# Designing a minibinder for acyl carrier protein

One serine defines an acyl carrier protein: it holds the flexible arm that carries growing acyl chains. In our target, an acyl carrier protein from Geobacteraceae, that serine lies at the edge of a mostly helical site, facing a 74-residue minibinder.

Target sequence: MNREQISAEFGEILSSLLPGCGPVFGADQHLQRDLGLDSTQFVQLVVACEQRFDLQVSDAEILRLRTVGDCIAYLCRQRGV

Starting binder: SEFERLVKEAKEMLKKAKKGEASEAAIYRVLQKLLRMIQADPNSEEAKILRKLFKLLIPELDKKIKEREAAENN

Folding the sequences together gives this model.
């Protein structure tokens, strides 16, 4: 799985939580400020990503996932991409 | 049981959060555990209890996020 595939899968998950948005998102878009995710939706996003990519997001990393790019970069690191 | 342990953990986290003694990451982890268990059996009586705890913790997470954002803007 390459970076483009990871980005596309993340975009599908994010768009499922935000009807009418995506599935292509800009890396600089803030999840909260720009896309309007509330705290419930952010928890849902993290859980969905953990399930889709078979990983667990650490406490330290969860505080760093603020933009679309942050999330994609994190997922790429976990997959060795 | 795993359910009973999580309920206890969530109630203790709620107490800590209301005293200002819980970190953003700690609240987040409990919310993730609650959501995973809810999704495993969403129509169960257990899930109804877990949703109540989830809803009580969300405002505490929001408070921590606002505190962090205020600190970052100073």
């Amino acid at each position: 799985m390459n970076r483009e595939q990871i980005s596309a899968e993340f975009g599908e998950i994010l768009s499922s939580l935000l009807p009418g948005c995506g599935p292509v998102f800009g890396a600089d878009q803030h999840l909260q400020r720009d896309l309007g995710l509330d705290s419930t939706q952010f928890v849902q996003l993290v859980v969905a990503c953990e399930q889709r990519f078979d990983l667990q997001v650490s406490d330290a990393e969860i505080l760093r996932l603020r933009t679309v790019g942050d999330c994609i970069a994190y997922l790429c690191r976990q997959r060795g991409v | 049981s795993e359910f009973e342990r999580l309920v206890k953990e969530a109630k203790e986290m709620l107490k800590k959060a209301k005293k200002g003694e819980a970190s953003e990451a700690a609240i987040y982890r409990v919310l993730q555990k609650l959501l995973r268990m809810i999704q495993a059996d969403p129509n169960s009586e257990e899930a109804k209890i877990l949703r109540k705890l989830f809803k009580l913790l969300i405002p505490e997470l929001d408070k921590k996020i606002k505190e962090r954002e205020a600190a970052e803007n100073n």

All structures and outcomes here are computed rather than measured, so real binding may differ. Each variant makes swaps in the best binder so far, called the template. Residues belong to the binder unless marked as the target's.

## E24D and F54V

If we make E24D and F54V, do we lose affinity?

Prediction: Yes, affinity falls sharply. In the template, E24 in helix 2 rests on target L63, and F54 in helix 3 covers target T40 and V43. Both swaps shorten a contacting side chain, but the variant cannot be placed reliably, leaving their separate effects unclear.

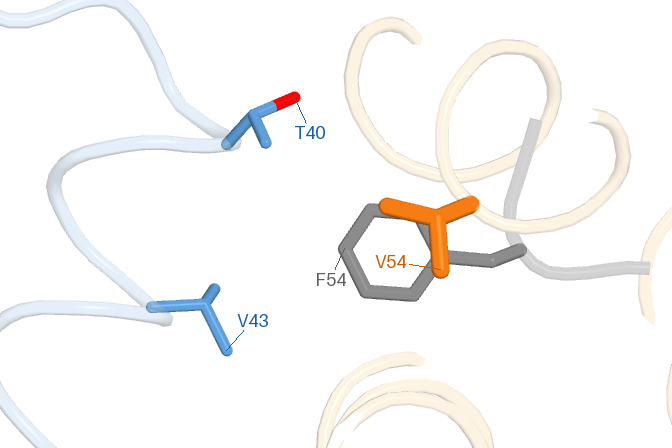
F54V near target T40 and V43, with the old side chain gray, the new one orange and target residues blue. Only one of the repeated predictions is pictured each time, with dashes for its possible hydrogen bonds; the text follows the consensus of the predictions, so the two can differ.

## I58L and E69K

Are I58L and E69K likely to make the binder stickier?

Prediction: No, likely far less sticky. In helix 3, I58 sits against target S39, while E69 grazes target Q32 and R33. No dependable binding mode emerges afterward, so the altered branching, the reversed charge or both could be responsible.

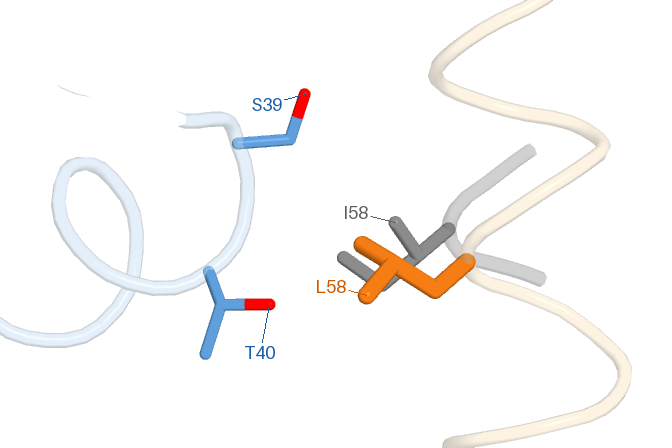
I58L beside target S39 and T40.

## A25N and R68Y

If only A25N and R68Y differed from the template, would binding remain the same?

Prediction: No, it would decrease. A25 in helix 2 nestles against target D59, and R68 in helix 3 lies near the similarly charged target R66. Asparagine may crowd the alanine's spot, though the variant's placement is uncertain.

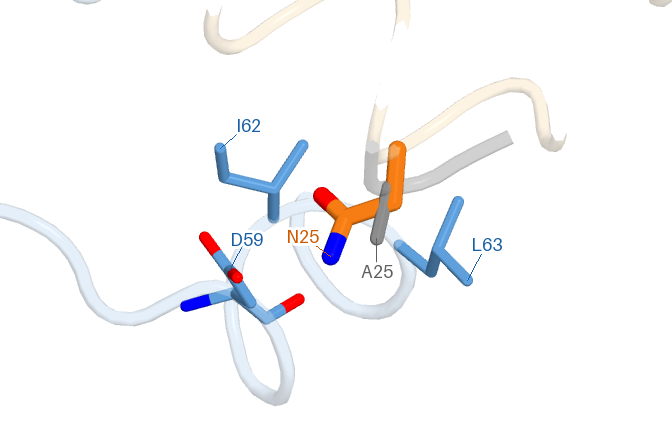
A25N with target D59, I62 and L63.

## R36I and E72I

How does a variant with R36I and E72I compare with the template?

Prediction: It probably matches it, and the template stays. Position 36 in helix 2 trades a salt bridge with target E50 for glancing contact with target V47 and Q51. Position 72 in helix 3 now packs against target R66 instead of pairing with its charge, and L35 loses contact with target V43. Neither salt bridge seems essential.

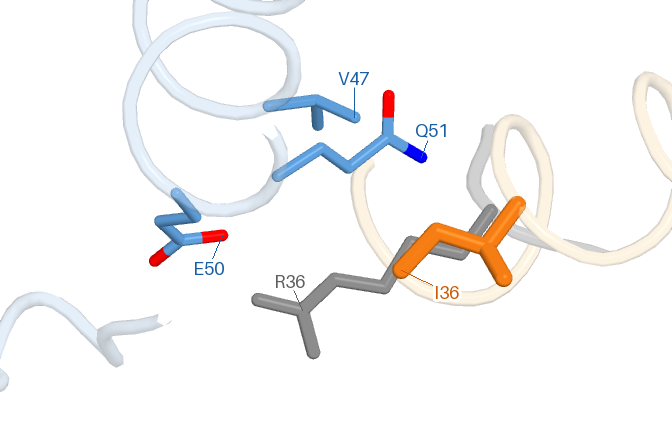
R36I with target V47, E50 and Q51.

## E24D

Would E24D alone help or hurt the interaction?

Prediction: Hurt, badly. E24 leans on target L63, whereas the aspartate variant finds no convincing fit. Removing one methylene may cost nonpolar contact and leave the charge awkwardly placed beside that leucine.

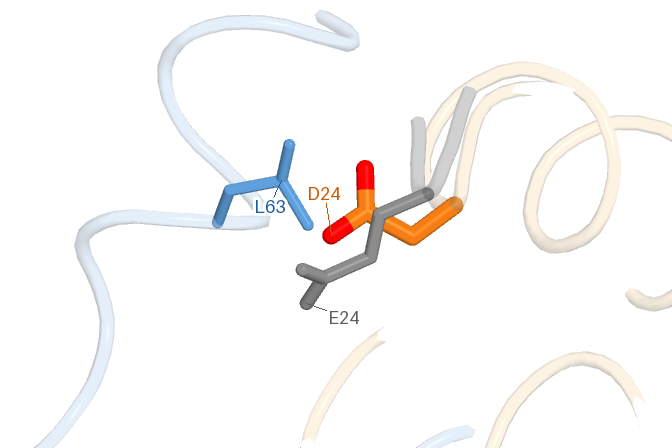
E24D beside target L63.

## E24I

What does E24I mean for target engagement?

Prediction: Probably stronger engagement, making this the new template. Both side chains touch target L63, but isoleucine offers an uncharged hydrocarbon surface, which presumably suits a leucine better.

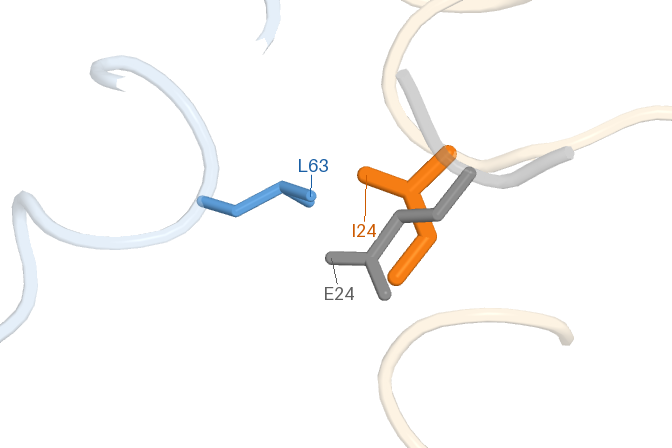
E24I beside target L63.

## Y28L

If we make Y28L, do we lose affinity?

Prediction: Yes, a great deal. In this template, Y28 in helix 2 lies across target V43, V46 and I62. Leucine reaches target F42, V43 and I62, while R68 stops packing against target R66. Hydrophobicity alone seems insufficient, so the ring's breadth or its hydroxyl may matter.

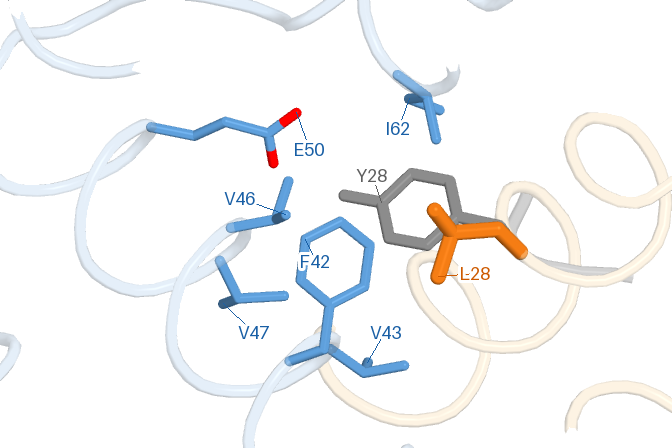
Y28L among target F42, V43, V46 and I62.

## R68K and E72R

Are R68K and E72R likely to make the binder stickier?

Prediction: No, likely much less sticky. Position 68 leaves target R66 and only brushes target L63. At 72, a salt bridge to target R66 becomes a meeting of positive charges. Repulsion is a plausible cause, though neither swap is tested alone.

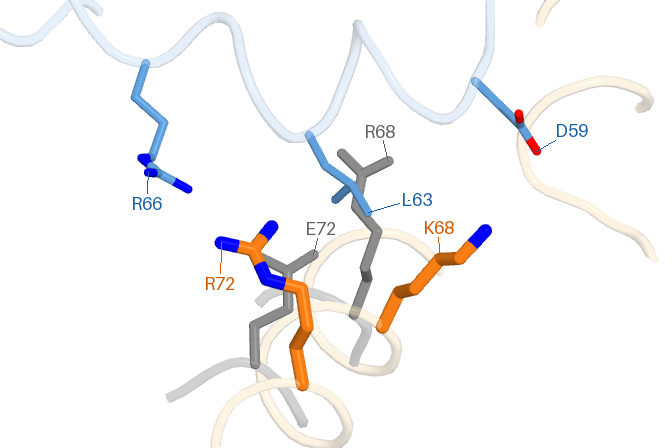
R68K and E72R near target D59, L63 and R66, with the old binder overlaid on the new pose.

## Q32F

If Q32F were the only difference, would binding remain the same?

Prediction: No, it would increase greatly, and F32 joins the template. The binder's Q32, in helix 2, touches target V47 and hydrogen-bonds to target E50. Phenylalanine gives up that bond but spans target V43, V46, V47 and I62, probably burying this greasy patch more fully. Elsewhere, R36 gains packing against target V47, while I58 loses it with target T40 and R68 with target R66.

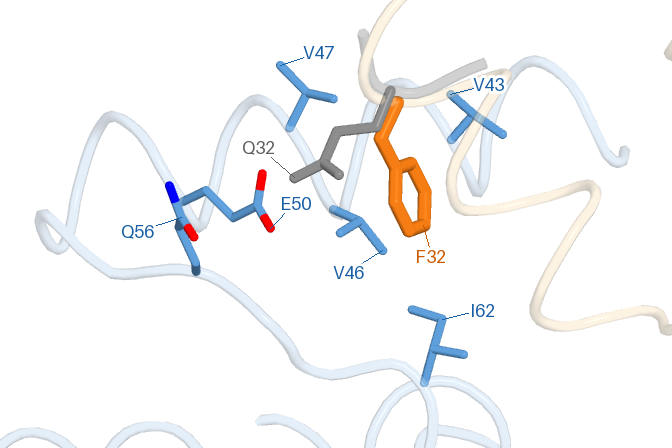
Q32F among target V43, V46, V47, E50 and I62.

## R29H and F32G

How do R29H and F32G fare against the template?

Prediction: They probably underperform it by far. In helix 2, R29's salt bridge with target D59 dwindles to a faint touch, and glycine scarcely reaches target V43 and V47. R36 also slips off target V47. Uncovering the hydrophobic patch likely contributes, as may glycine's tendency to loosen helices.

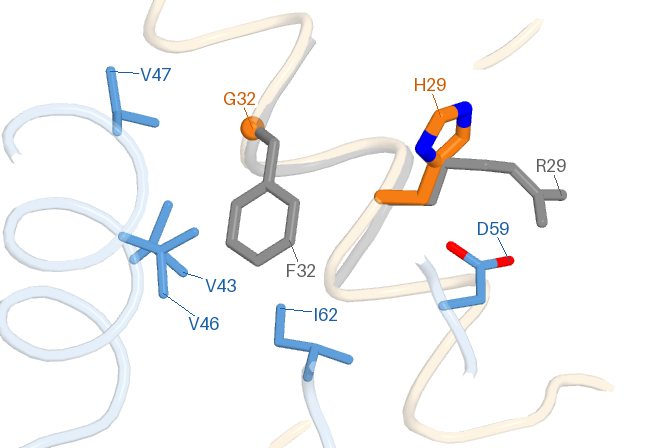
F32G and R29H with target V43, V46, V47, D59 and I62.

## I58L

Would I58L alone help or hurt?

Prediction: Hurt. Both isomers rest against target S39, so the contacts do not explain the difference.

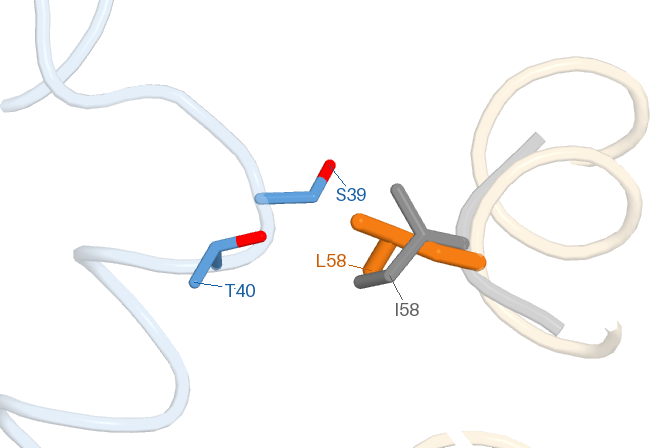
I58L next to target S39 and T40.

## K18R and R36A

What happens to engagement with K18R and R36A?

Prediction: It probably strengthens, and both swaps carry forward. Position 18 in helix 1 has no lasting target contact either way. A36 only skims target V47 and Q51, giving up arginine's packing and its salt bridge with target E50, and Q39 loses a hydrogen bond to target Q51. These losses leave the gain unexplained.

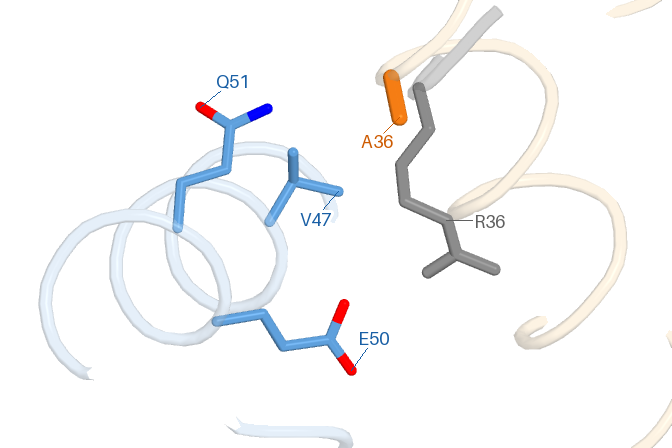
R36A with target V47, E50 and Q51.

## L35D and L61N

If we make L35D and L61N, do we lose affinity?

Prediction: Yes, it falls steeply. L35 in helix 2 covers target V43, Q44 and V47, of which aspartate keeps only V43. In helix 3, position 61 loses its light touch on target S39. A charge among valines is probably costly, but either swap could contribute.

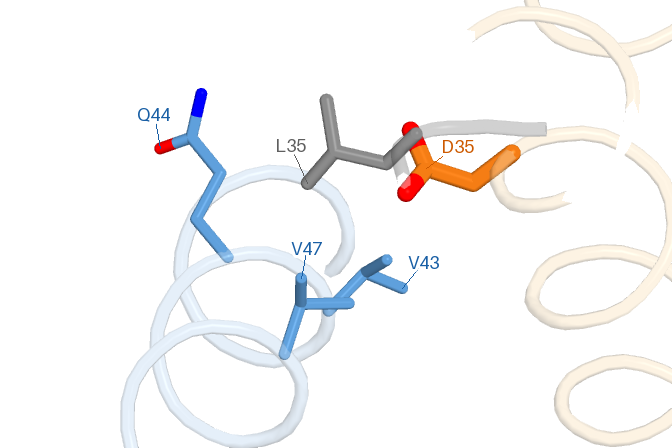
L35D with target V43, Q44 and V47.

## L61H

Is L61H likely to make the binder stickier?

Prediction: No, likely far less sticky. Histidine hydrogen-bonds to target S39, which leucine hardly reaches, so the contacts do not account for the drop. Perhaps leucine supports the binder's own fold.

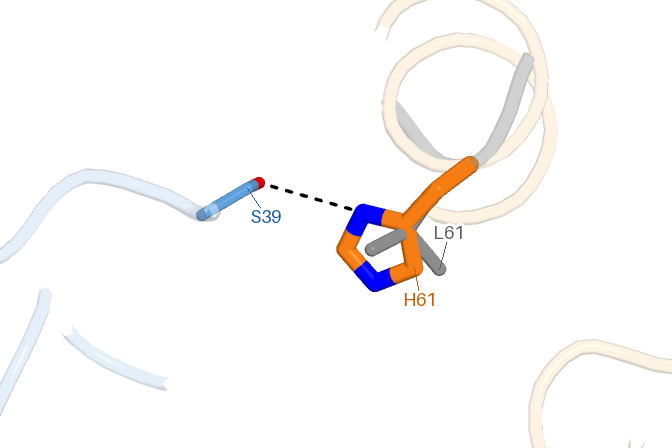
L61H beside target S39.

## R29Q and K55S

With R29Q and K55S as the only changes, would binding remain the same?

Prediction: No, it would increase, and both enter the template. Q29 keeps arginine's hydrogen bond to the backbone of target V57, replaces the salt bridge to target D59 with a hydrogen bond, and adds packing against target I62. R68 also no longer sits close to target R66. Glutamine's fit is a plausible explanation, although K55S in helix 3, without steady target contact before or after, may help indirectly.

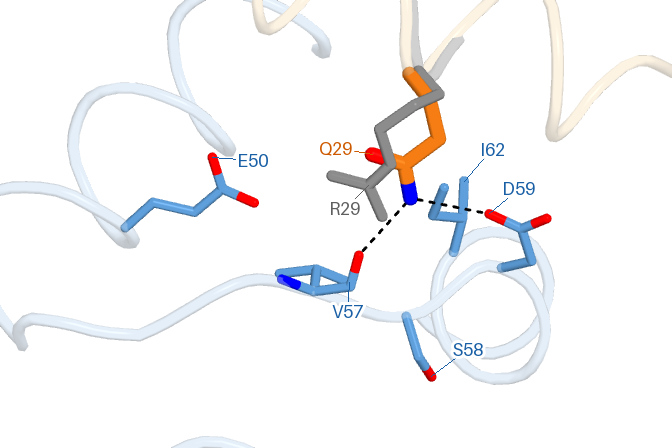
R29Q with target V57, D59 and I62.

## A36M and I58D

How do A36M and I58D compare with the template?

Prediction: They probably fall far short of it. A36 is at the fringe of target V47 and Q51, and I58 meets target S39; the variant's contacts are too uncertain to read. Since position 36 has accommodated larger residues and 58 appears sensitive even to leucine, I58D is the likelier cause.

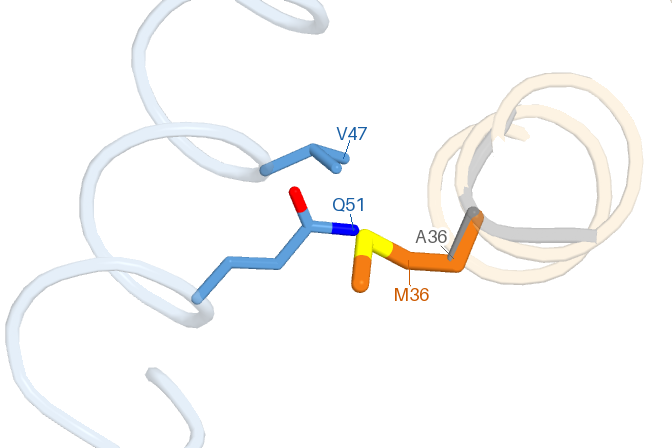
A36M near target V47 and Q51, with the variant overlaid on the template's pose.

## R68Y

Would R68Y alone help or hurt?

Prediction: Neither, really, so R68 stays. Arginine now just brushes target L63, and tyrosine makes no consistent contact. This suggests A25N drove the earlier paired loss, although the template has since changed.

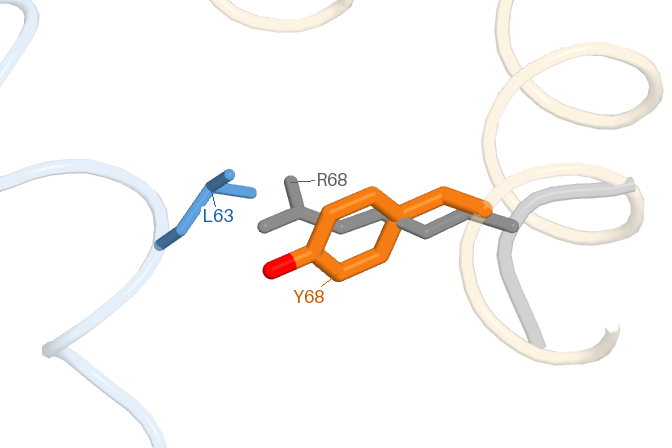
R68Y near target L63.

## A25H and Y28F

What do A25H and Y28F do to engagement?

Prediction: They probably weaken it greatly. A25 abuts target D59, and Y28 covers target F42, V43 and I62. The variant has no trustworthy bound arrangement, so crowding by histidine and loss of the tyrosine hydroxyl both remain possible causes.

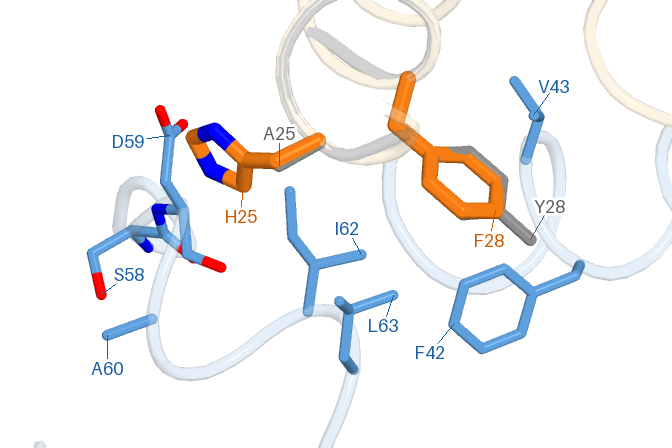
Y28F and A25H near target F42, V43, D59 and I62, with the variant overlaid on the template's pose.

## F32H

If we make F32H, do we lose affinity?

Prediction: Yes, heavily. F32 covers target V43, V46, V47 and I62, while the histidine variant cannot be positioned with confidence. A smaller, polar ring is probably a poor partner for these nonpolar side chains.

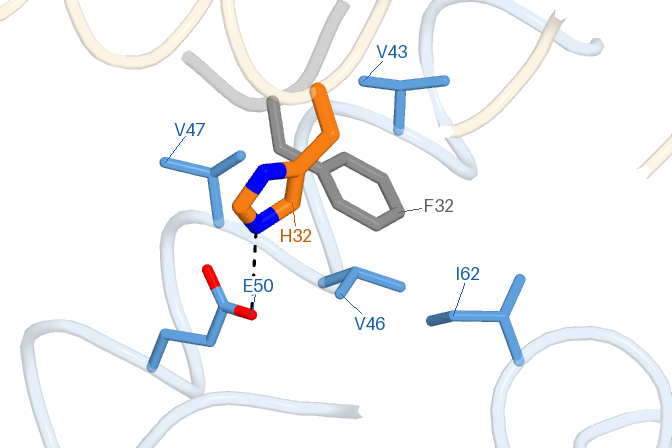
F32H among target V43, V46, V47 and I62.

## What this target wants

The best design carries K18R, E24I, R29Q, Q32F, R36A and K55S. It has a confidently modelled interface and is predicted to bind far better than the starting binder.

Final sequence: SEFERLVKEAKEMLKKARKGEASIAAIYQVLFKLLAMIQADPNSEEAKILRKLFSLLIPELDKKIKEREAAENN

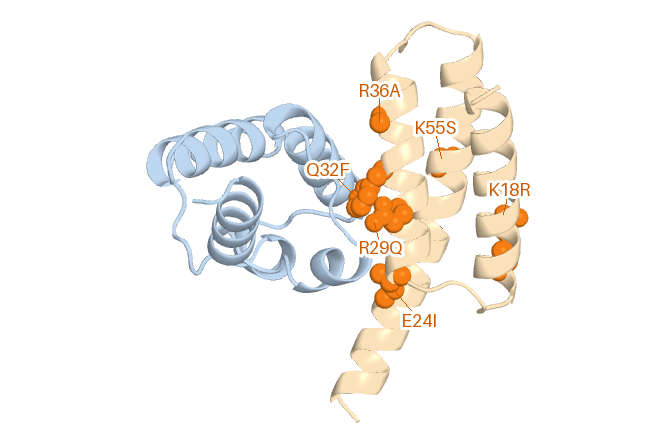
The final complex, with the target pale blue, the binder pale orange and side chains that differ from the start as orange spheres.

The predictions favor a hydrophobic face on helix 2. At its center, phenylalanine at 32 covers target V43, V46, V47 and I62, flanked by Y28, L31 and L35, while isoleucine at 24 meets target L63. Near target D59, they appear to favor a small alanine at 25 and a hydrogen-bonding glutamine at 29, though both lessons come from paired swaps. Helix 3 completes the modelled interface, with F54 on target T40 and V43, and I58 and the hydrogen-bonding D62 at target S39.

The predictions disfavor aspartate at 24, leucine at 28 or 58, and histidine at 32 or 61. Paired swaps also caution against glycine at 32, acids at 35 or 58, and a positive charge at 72 facing target R66. Overall, they reward well-shaped nonpolar contact more consistently than salt bridges or extra hydrogen bonds.